Mutating a minibinder against ribosomal protein uS4

The binder covers a largely helical, positively charged surface of small ribosomal subunit protein uS4 from Malacoplasma penetrans, where arginines and lysines surround a small nonpolar patch. It is a minibinder of 65 residues arranged in three helices.

Target sequence: MSRYLGSITKKSRRYGFSLLETEREFIKGKKRTYAPGQHGNKRVKLSGYGEQLQEKQKMMYLYGLNDRQFRRTFVIAKHMKGALTLNTFIALESRLDNLVYRMGFAPTRRAARQLVNHGHILLDGKKVTIPSCMVKLEQTIEVAPKSKDLPIVAAGASNTPCKFVDSDLKTKKGKYVRFPERDELPEGINEAYVVEWFNRLV

Starting binder sequence: GLTRRQQRNAMIQFLADEVDEHVRRRGEGPSEELLEHYRAAAEALKDEDAPAEPIQALFDYLDRQ

Computed backbone of the complex, before any changes:
């Protein structure tokens, strides 16, 4: 996570202020939109907003996605059957770039995305350069033969593949065998807060 | 929160905004192919039981272009 002063300040102002003003109020501080009851007991949602925003940002940063990419993934998850909380994770985990990382073919999700963007990844034997491509169960992902010796691919071998993929680190070929269970997914994220955040905005 | 219908309308508007952003970046009006993808994705959003593939196909198209 980058912590540049200017970027941090801008994002904090954009999300914290605008979301703390839930009643037509503006965050610019000079709008005569001081919410009636903002200083009364209406604040119960203000702390909830901050926590929901932080949780959404944590999940976005973990998967390396911007707001547009994350919202696209959430739209897909909302259209899936089952609990939206788990489906949000399933949609994120099913991205091609994420599965390349999960299979141990890249040391980070960012590196995995770079491999996909530059044509080093095959999906069912065909080159795919779209990191957000949704991989279906039983599809095969592999590093292209000419790319298997790239240093960045070799660095991925130090990561233990997840149990929901079947990965061969010698051949750099894997299969997406099942959806993950919640206990196989990041523990430090409260996805219910993320869902609550999006239900206010979508 | 929002009603189920309001949520669907918001998601359809999001698809429209994504198409508009794509068009704005390219500086040309949307092609018929793009509009066909948008319409299929929007129809899929109107039916909870419809598959998600048309929605993902629109996003794939936008990312390819």
């Amino acid at each position: 996570m980058s912590r540049y002063l200017g970027s941090i300040t801008k994002k904090s102002r954009r999300y914290g202020f605008s979301l703390l003003e839930t009643e037509r109020e503006f965050i610019k501080g000079k709008k005569r939109t001081y919410a009636p009851g903002q200083h009364g007991n209406k604040r119960v949602k203000l702390s909830g907003y901050g926590e929901q925003l932080q949780e959404k940002q944590k999940m976005m940063y973990l998967y390396g996605l911007n707001d547009r990419q994350f919202r696209r993934t959430f739209v897909i998850a909302k259209h899936m059957k089952g609990a939206l909380t788990l489906n949000t994770f399933i949609a994120l985990e099913s991205r091609l770039d994420n599965l390349v990382y999960r299979m141990g073919f890249a040391p980070t999700r960012r590196a995995a995305r770079q491999l996909v963007n530059h044509g080093h990844i095959l999906l069912d034997g065909k080159k795919v350069t779209i990191p957000s491509c949704m991989v279906k169960l039983e599809q095969t992902i592999e590093v292209a033969p000419k790319s298997k010796d790239l240093p960045i691919v070799a660095a991925g071998a130090s990561n233990t593949p997840c149990k929901f993929v079947d990965s061969d680190l010698k051949t750099k070929k894997g299969k997406y065998v099942r959806f993950p269970e919640r206990d196989e997914l990041p523990e430090g994220i409260n996805e219910a807060y993320v869902v609550e955040w999006f239900n206010r905005l979508v | 929160g929002l009603t189920r219908r309001q949520q669907r309308n918001a998601m359809i508007q999001f698809l429209a905004d994504e198409v508009d952003e794509h068009v704005r970046r390219r500086g040309e009006g949307p092609s018929e192919e793009l509009l066909e993808h948008y319409r299929a994705a929007a129809e899929a959003l109107k039916d909870e039981d419809a598959p998600a593939e048309p929605i993902q196909a629109l996003f794939d198209y936008l990312d390819r272009q």

Target V75 and I76 form the patch, with R68, R71 and R72 toward one end and K78, H79 and M80 toward the other. The binder's first and third helices lie against this stretch, reaching out to target V202 and the loop around target S132, respectively. All structures and effects on binding described here are computed, not measured. Each candidate is made from the current lead, initially the starting binder, and compared with it.

Candidate 1. E48->L + E53->W changes a binder loop glutamate that grazes target H79 and a third-helix glutamate that forms a salt bridge with target K136. The mutant is classified as affinity-reducing in the prediction. L48 rests against target K78 and H79, but W53 finds no steady partner, and the binder shifts, losing its salt bridge from D49 to target K81. Giving up two charge pairs may outweigh the new packing, though neither mutation is tested alone.

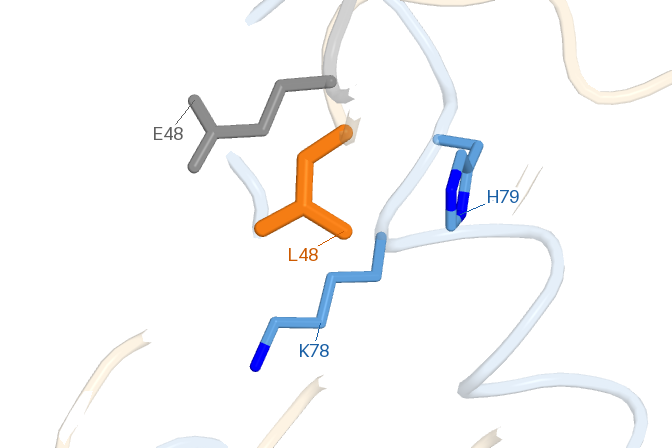
E48->L beside target K78 and H79, with the old side chain gray, the new one orange and target residues blue. Here and below, any dashes link polar atoms that lie close in one sampled model; the text follows the consensus of the predictions, so the two can differ.

Candidate 2. M11->L + F14->Y alters two first-helix residues: M11 lies against target V75, K78 and V202, and F14 against target R71, R72 and V75. Predicted engagement of the target wanes sharply. The binder has no reliable placement, so new contacts cannot be read, and this pair alone cannot show which mutation is responsible.

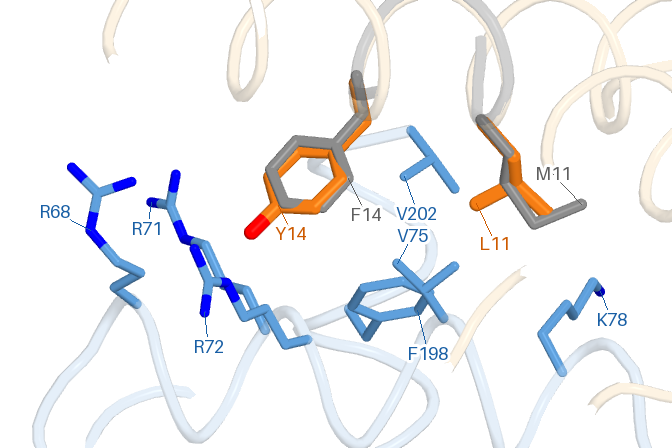
M11->L + F14->Y with target residues including R71, R72, V75, K78 and V202.

Candidate 3. F14->Y, now alone, adds a hydroxyl to the ring that meets target R71, R72 and V75. It is worth a look because it greatly impairs predicted binding, even without M11->L. Again no dependable pose emerges. The ring probably occupies a snug site between the valine and the arginines' hydrocarbon stems, where a hydroxyl lacks room or a partner.

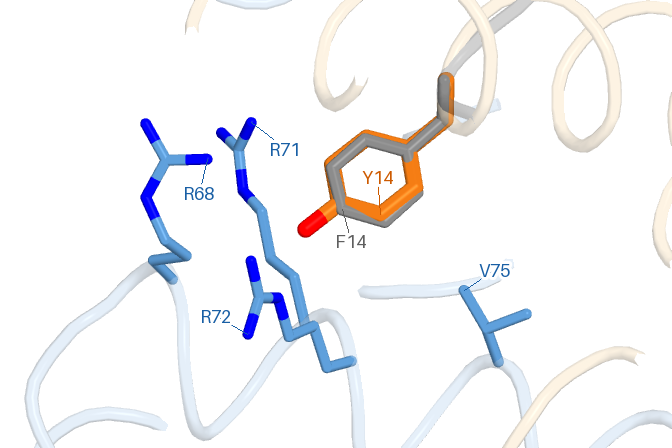
F14->Y with target R68, R71, R72 and V75.

Candidate 4. D49->Y replaces the binder loop aspartate that pairs with target K81. Think of it as a neutral mutation for predicted binding; it is not kept. Y49 only brushes K81, and binder E53 loses its bridge to target K136, while binder L2 and R5 gain contacts. Either these peripheral salt bridges contribute little, or the gains offset them.

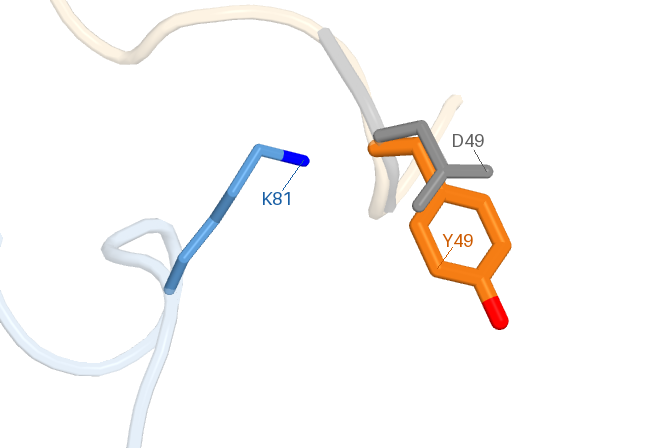
D49->Y with target K81.

Candidate 5. A52->T enlarges a third-helix alanine that sits against target H79. The prediction classes this mutant as affinity-enhancing, and it becomes the current lead. T52 keeps H79 and also reaches target M80, while binder Q7 gains contact with target V202. The small, branched threonine plausibly fills space that alanine leaves empty.

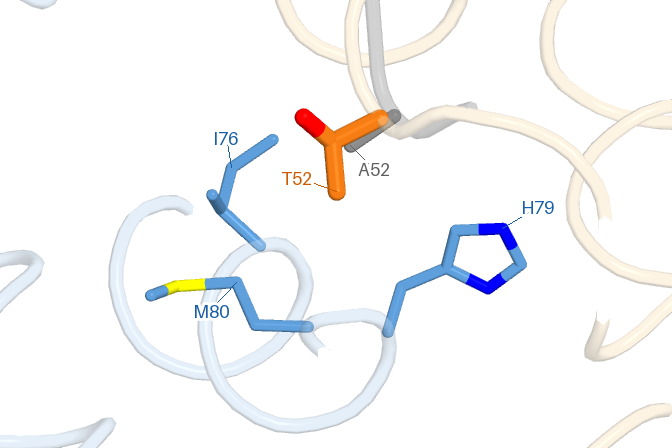
A52->T with target I76, H79 and M80.

Candidate 6. Q7->Y replaces a first-helix glutamine that hydrogen-bonds to target K78 and leans on both K78 and V202. Modelled engagement falls steeply. Y7 touches both and hydrogen-bonds to target N199, but the bond to K78 is gone. The binder shifts, pulling T52 off target M80, which suggests that the ring fits only at a cost elsewhere.

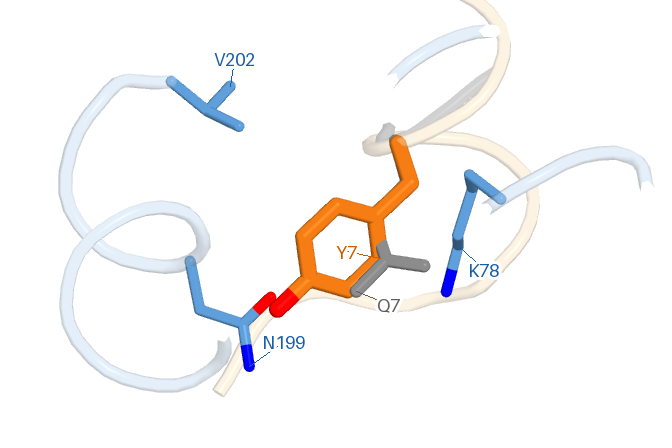
Q7->Y with target K78, N199 and V202.

Candidate 7. Q7->F puts a wholly nonpolar ring in place of the same glutamine, the hydrogen-bond partner of target K78. The case is instructive because predicted binding is severely impaired. F7 nestles among target F74, K78, F198, N199 and V202, while binder R64 loses target I130. Broader packing evidently is not enough, perhaps because this site suits a slender polar side chain.

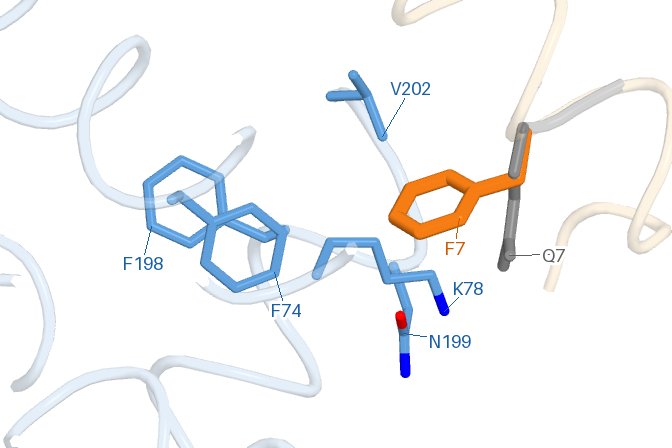
Q7->F with target F74, K78, F198, N199 and V202.

Candidate 8. E48->F changes the binder loop glutamate that lightly contacts target H79 and K81. Think of it as a downgrade to predicted binding. F48 merely skims H79, and binder Q7 and M11 both lose target V202, although binder L2 gains contacts. As with leucine here, removing a negative charge near a basic surface may be part of the cost.

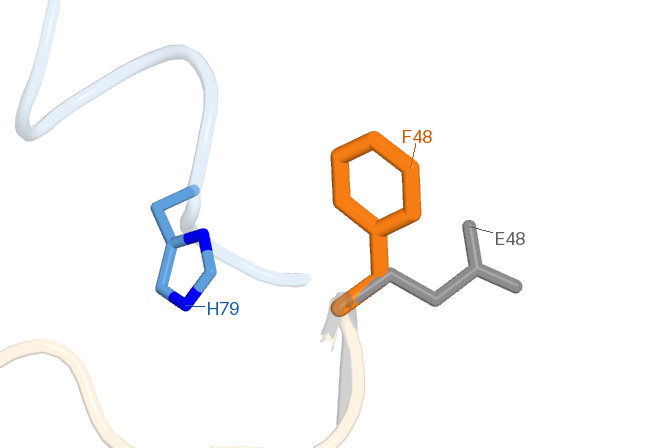
E48->F with target H79.

Candidate 9. F59->L shrinks the third-helix residue that covers target R72 and I76. Its computed classification is strongly affinity-reducing. No trustworthy pose remains to inspect. Leucine probably cannot replace the broad aromatic face, which suits both an isoleucine and the flat, charged end of an arginine.

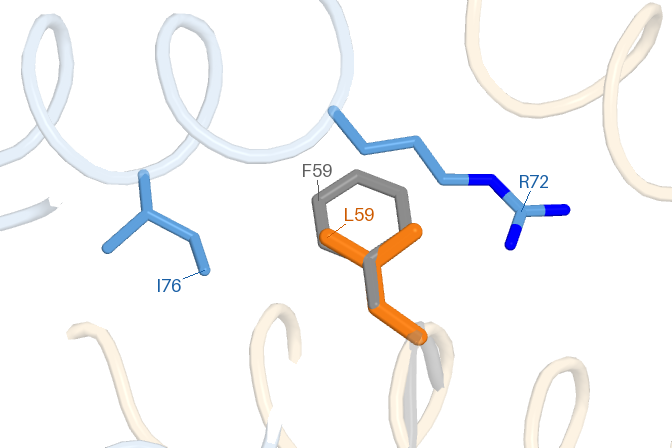
F59->L with target R72 and I76.

Candidate 10. I55->H swaps out the third-helix isoleucine seated against target I76 and H79. Engagement is predicted to weaken greatly, and the binder's placement becomes uncertain. A flat, polar imidazole is likely a poor substitute for a branched hydrocarbon on this nonpolar patch.

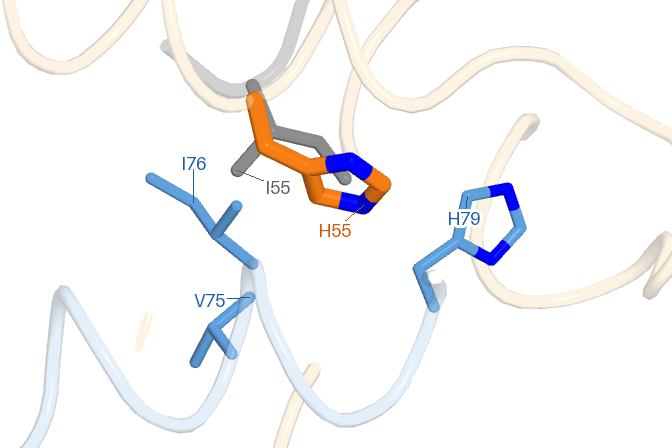
I55->H with target V75, I76 and H79.

Candidate 11. F14->E + R64->P replaces the binder ring lying on target R71, R72 and V75, along with a third-helix arginine that touches target I130. The pair severely impairs predicted binding, leaving no credible pose. Glutamate might complement the arginines but gives up the ring's packing, and proline may disturb the helix end. Their effects cannot be separated here.

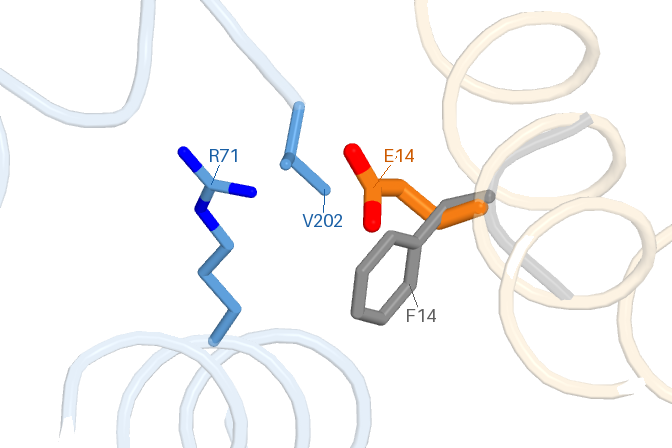
F14->E with target R71 and V202.

Candidate 12. D20->N + F59->W changes a first-helix aspartate with no steady target contact and the phenylalanine over target R72 and I76. Think of the pair as an upgrade to predicted binding; both join A52->T in the current lead. N20 still has no steady partner, whereas W59 keeps the old contacts, reaches target V75 and hydrogen-bonds to the R72 backbone. Binder T52 also gains target I76, and binder Q7 bonds to target N199. Tryptophan's larger ring and NH donor offer the likelier explanation, but neither mutation is isolated.

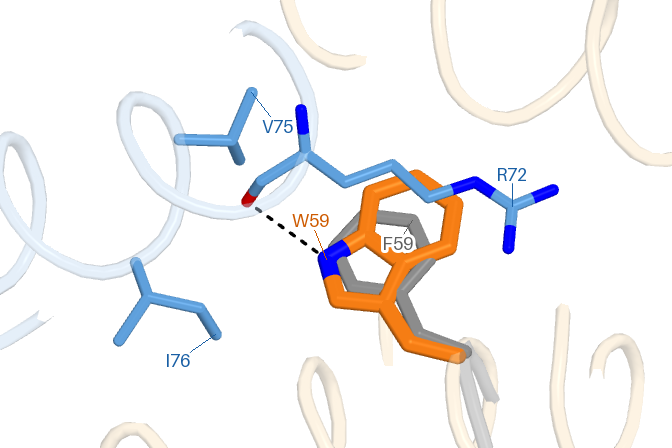
F59->W with target R72, V75 and I76.

Candidate 13. P51->N + I55->K alters a binder loop proline that just reaches target H79 and the isoleucine on target I76 and H79. The mutant is predicted to be strongly affinity-reducing, and its contacts cannot be assigned reliably. Lysine would bring positive charge to a nonpolar spot on an already basic surface, though losing proline could also loosen the loop.

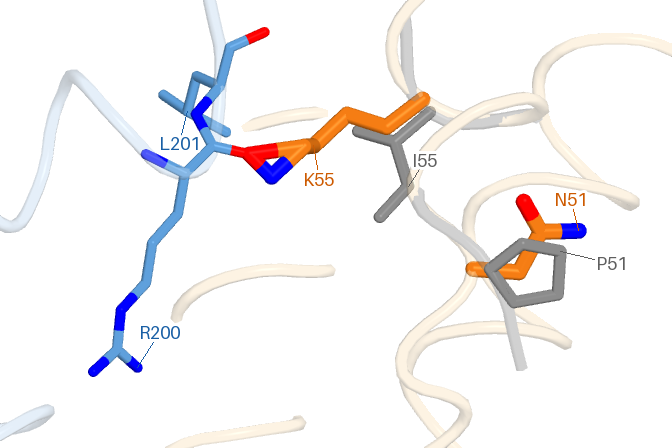
P51->N + I55->K, with target R200 and L201 drawn.

Candidate 14. I55->Y puts a large aromatic residue where isoleucine meets target I76 and H79. Computed engagement drops sharply, with no well-defined pose. Taken with histidine and lysine, this suggests that the position needs a compact, nonpolar shape.

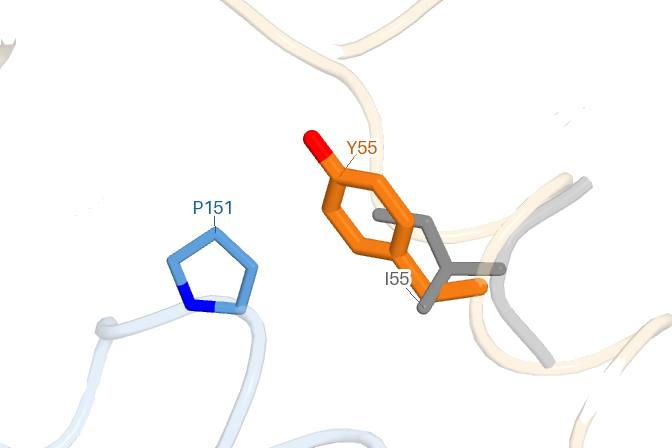
I55->Y, with target P151 drawn.

Candidate 15. Q7->Y is applied to the current lead, whose glutamine now hydrogen-bonds to both target K78 and N199. It merits attention because it greatly impairs predicted binding in this background too. Y7 keeps the N199 bond and contacts target K78, F198 and V202, but the K78 bond disappears. The binder moves and its L62 leaves target R72, again suggesting that the ring is hard to accommodate.

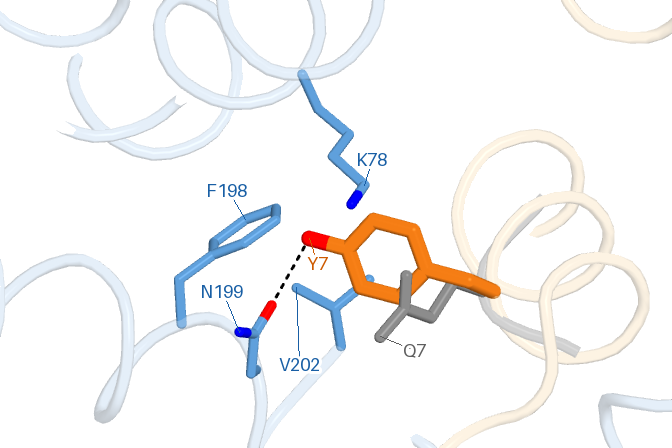
Q7->Y with target K78, F198, N199 and V202.

Candidate 16. Q7->H substitutes a smaller, polar ring for the glutamine bonded to target K78 and N199. Consider it a downgrade to modelled binding. H7 touches target K78, F198 and N199 but makes neither hydrogen bond, and the shifted binder loses the contact between its M11 and target V75. Histidine probably lacks glutamine's flexible reach.

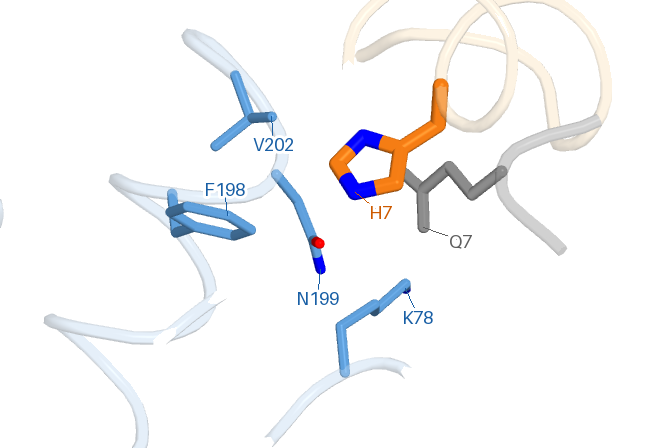
Q7->H with target K78, F198, N199 and V202.

Candidate 17. E21->R reverses the charge of a first-helix residue that has only glancing contact with target R68. The predicted classification is affinity-enhancing, and the mutation is carried into the current lead. R21 lies against R68 despite their like charges, while binder W59 loses target V75. Arginines can stack, and nearby binder E18 may soften the repulsion, but the contacts do not clearly explain the gain.

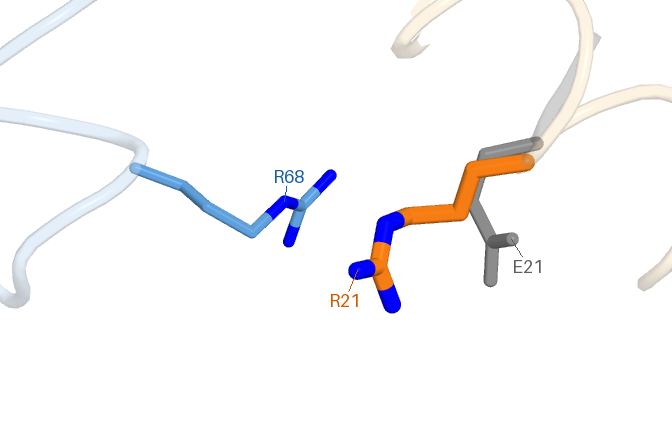
E21->R with target R68.

Candidate 18. A44->L + I55->Y changes a second-helix alanine whose backbone hydrogen-bonds to target H79, together with the isoleucine on target I76 and H79. Predicted engagement wanes drastically, and the binder cannot be placed with confidence. I55->Y does much the same alone in an earlier lead, so it may be sufficient here; A44->L shows no sign of rescuing it.

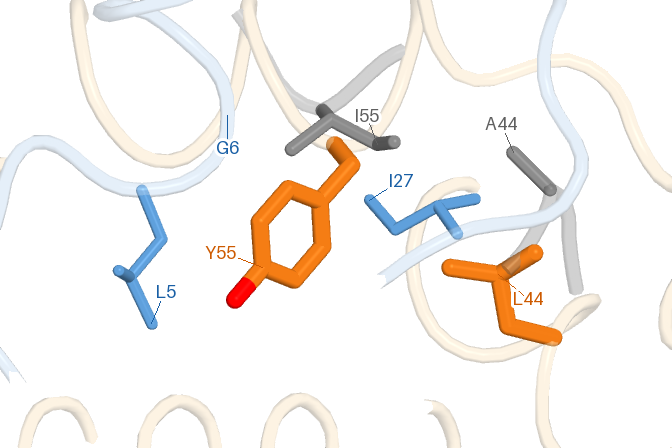
A44->L + I55->Y, with target L5, G6 and I27 drawn.

Candidate 19. Q7->E turns the amide that hydrogen-bonds to target K78 into a similarly sized carboxylate. It is worth a look because it impairs predicted binding despite the complementary charge. E7 forms a salt bridge with K78, but binder L2 trades its backbone hydrogen bond to target N199 for packing, and binder L62 loses target R72. The new charge pair may not repay those losses and the cost of shedding water.

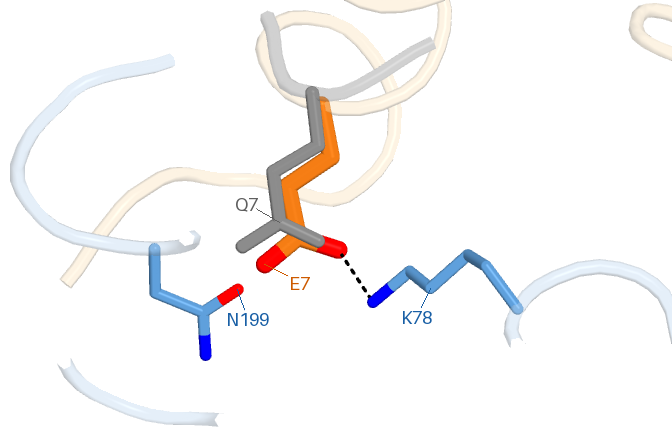
Q7->E with target K78 and N199.

The best design overall is candidate 17, carrying D20->N + E21->R + A52->T + F59->W. It is predicted to bind far better than the starting binder, and its interface is modelled with confidence.

Final binder sequence: GLTRRQQRNAMIQFLADEVNRHVRRRGEGPSEELLEHYRAAAEALKDEDAPTEPIQALWDYLDRQ

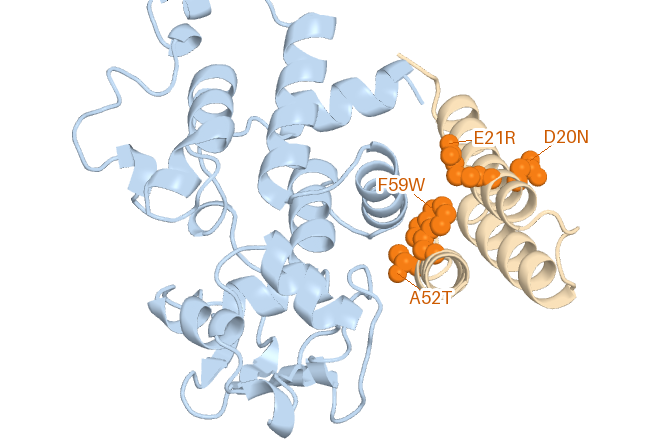
The final complex, with the target pale blue, the binder pale orange and the side chains that differ from the start as orange spheres.

The predictions favor a closely fitted nonpolar core over target V75, I76 and the neighboring arginine stems. On the binder, that means phenylalanine at 14, isoleucine at 55 and a large aromatic at 59, where tryptophan does best, although it is tested only alongside N20. Binder M11 adds packing, and threonine at 52 extends the core toward target M80.

Around that core, the favored binder keeps a neutral, flexible glutamine at 7 for target K78 and places arginine at 21 against target R68. Its E18, E53 and D63 supply salt bridges to target R68, R72 and K136. The predictions argue against rings or a carboxylate at 7, tyrosine at 14, polar or bulky replacements at 55, leucine at 59 and probably hydrophobic residues at 48. On this surface, extra contacts or an opposite charge do not reliably improve predicted binding, so each must be weighed against the fit it disturbs.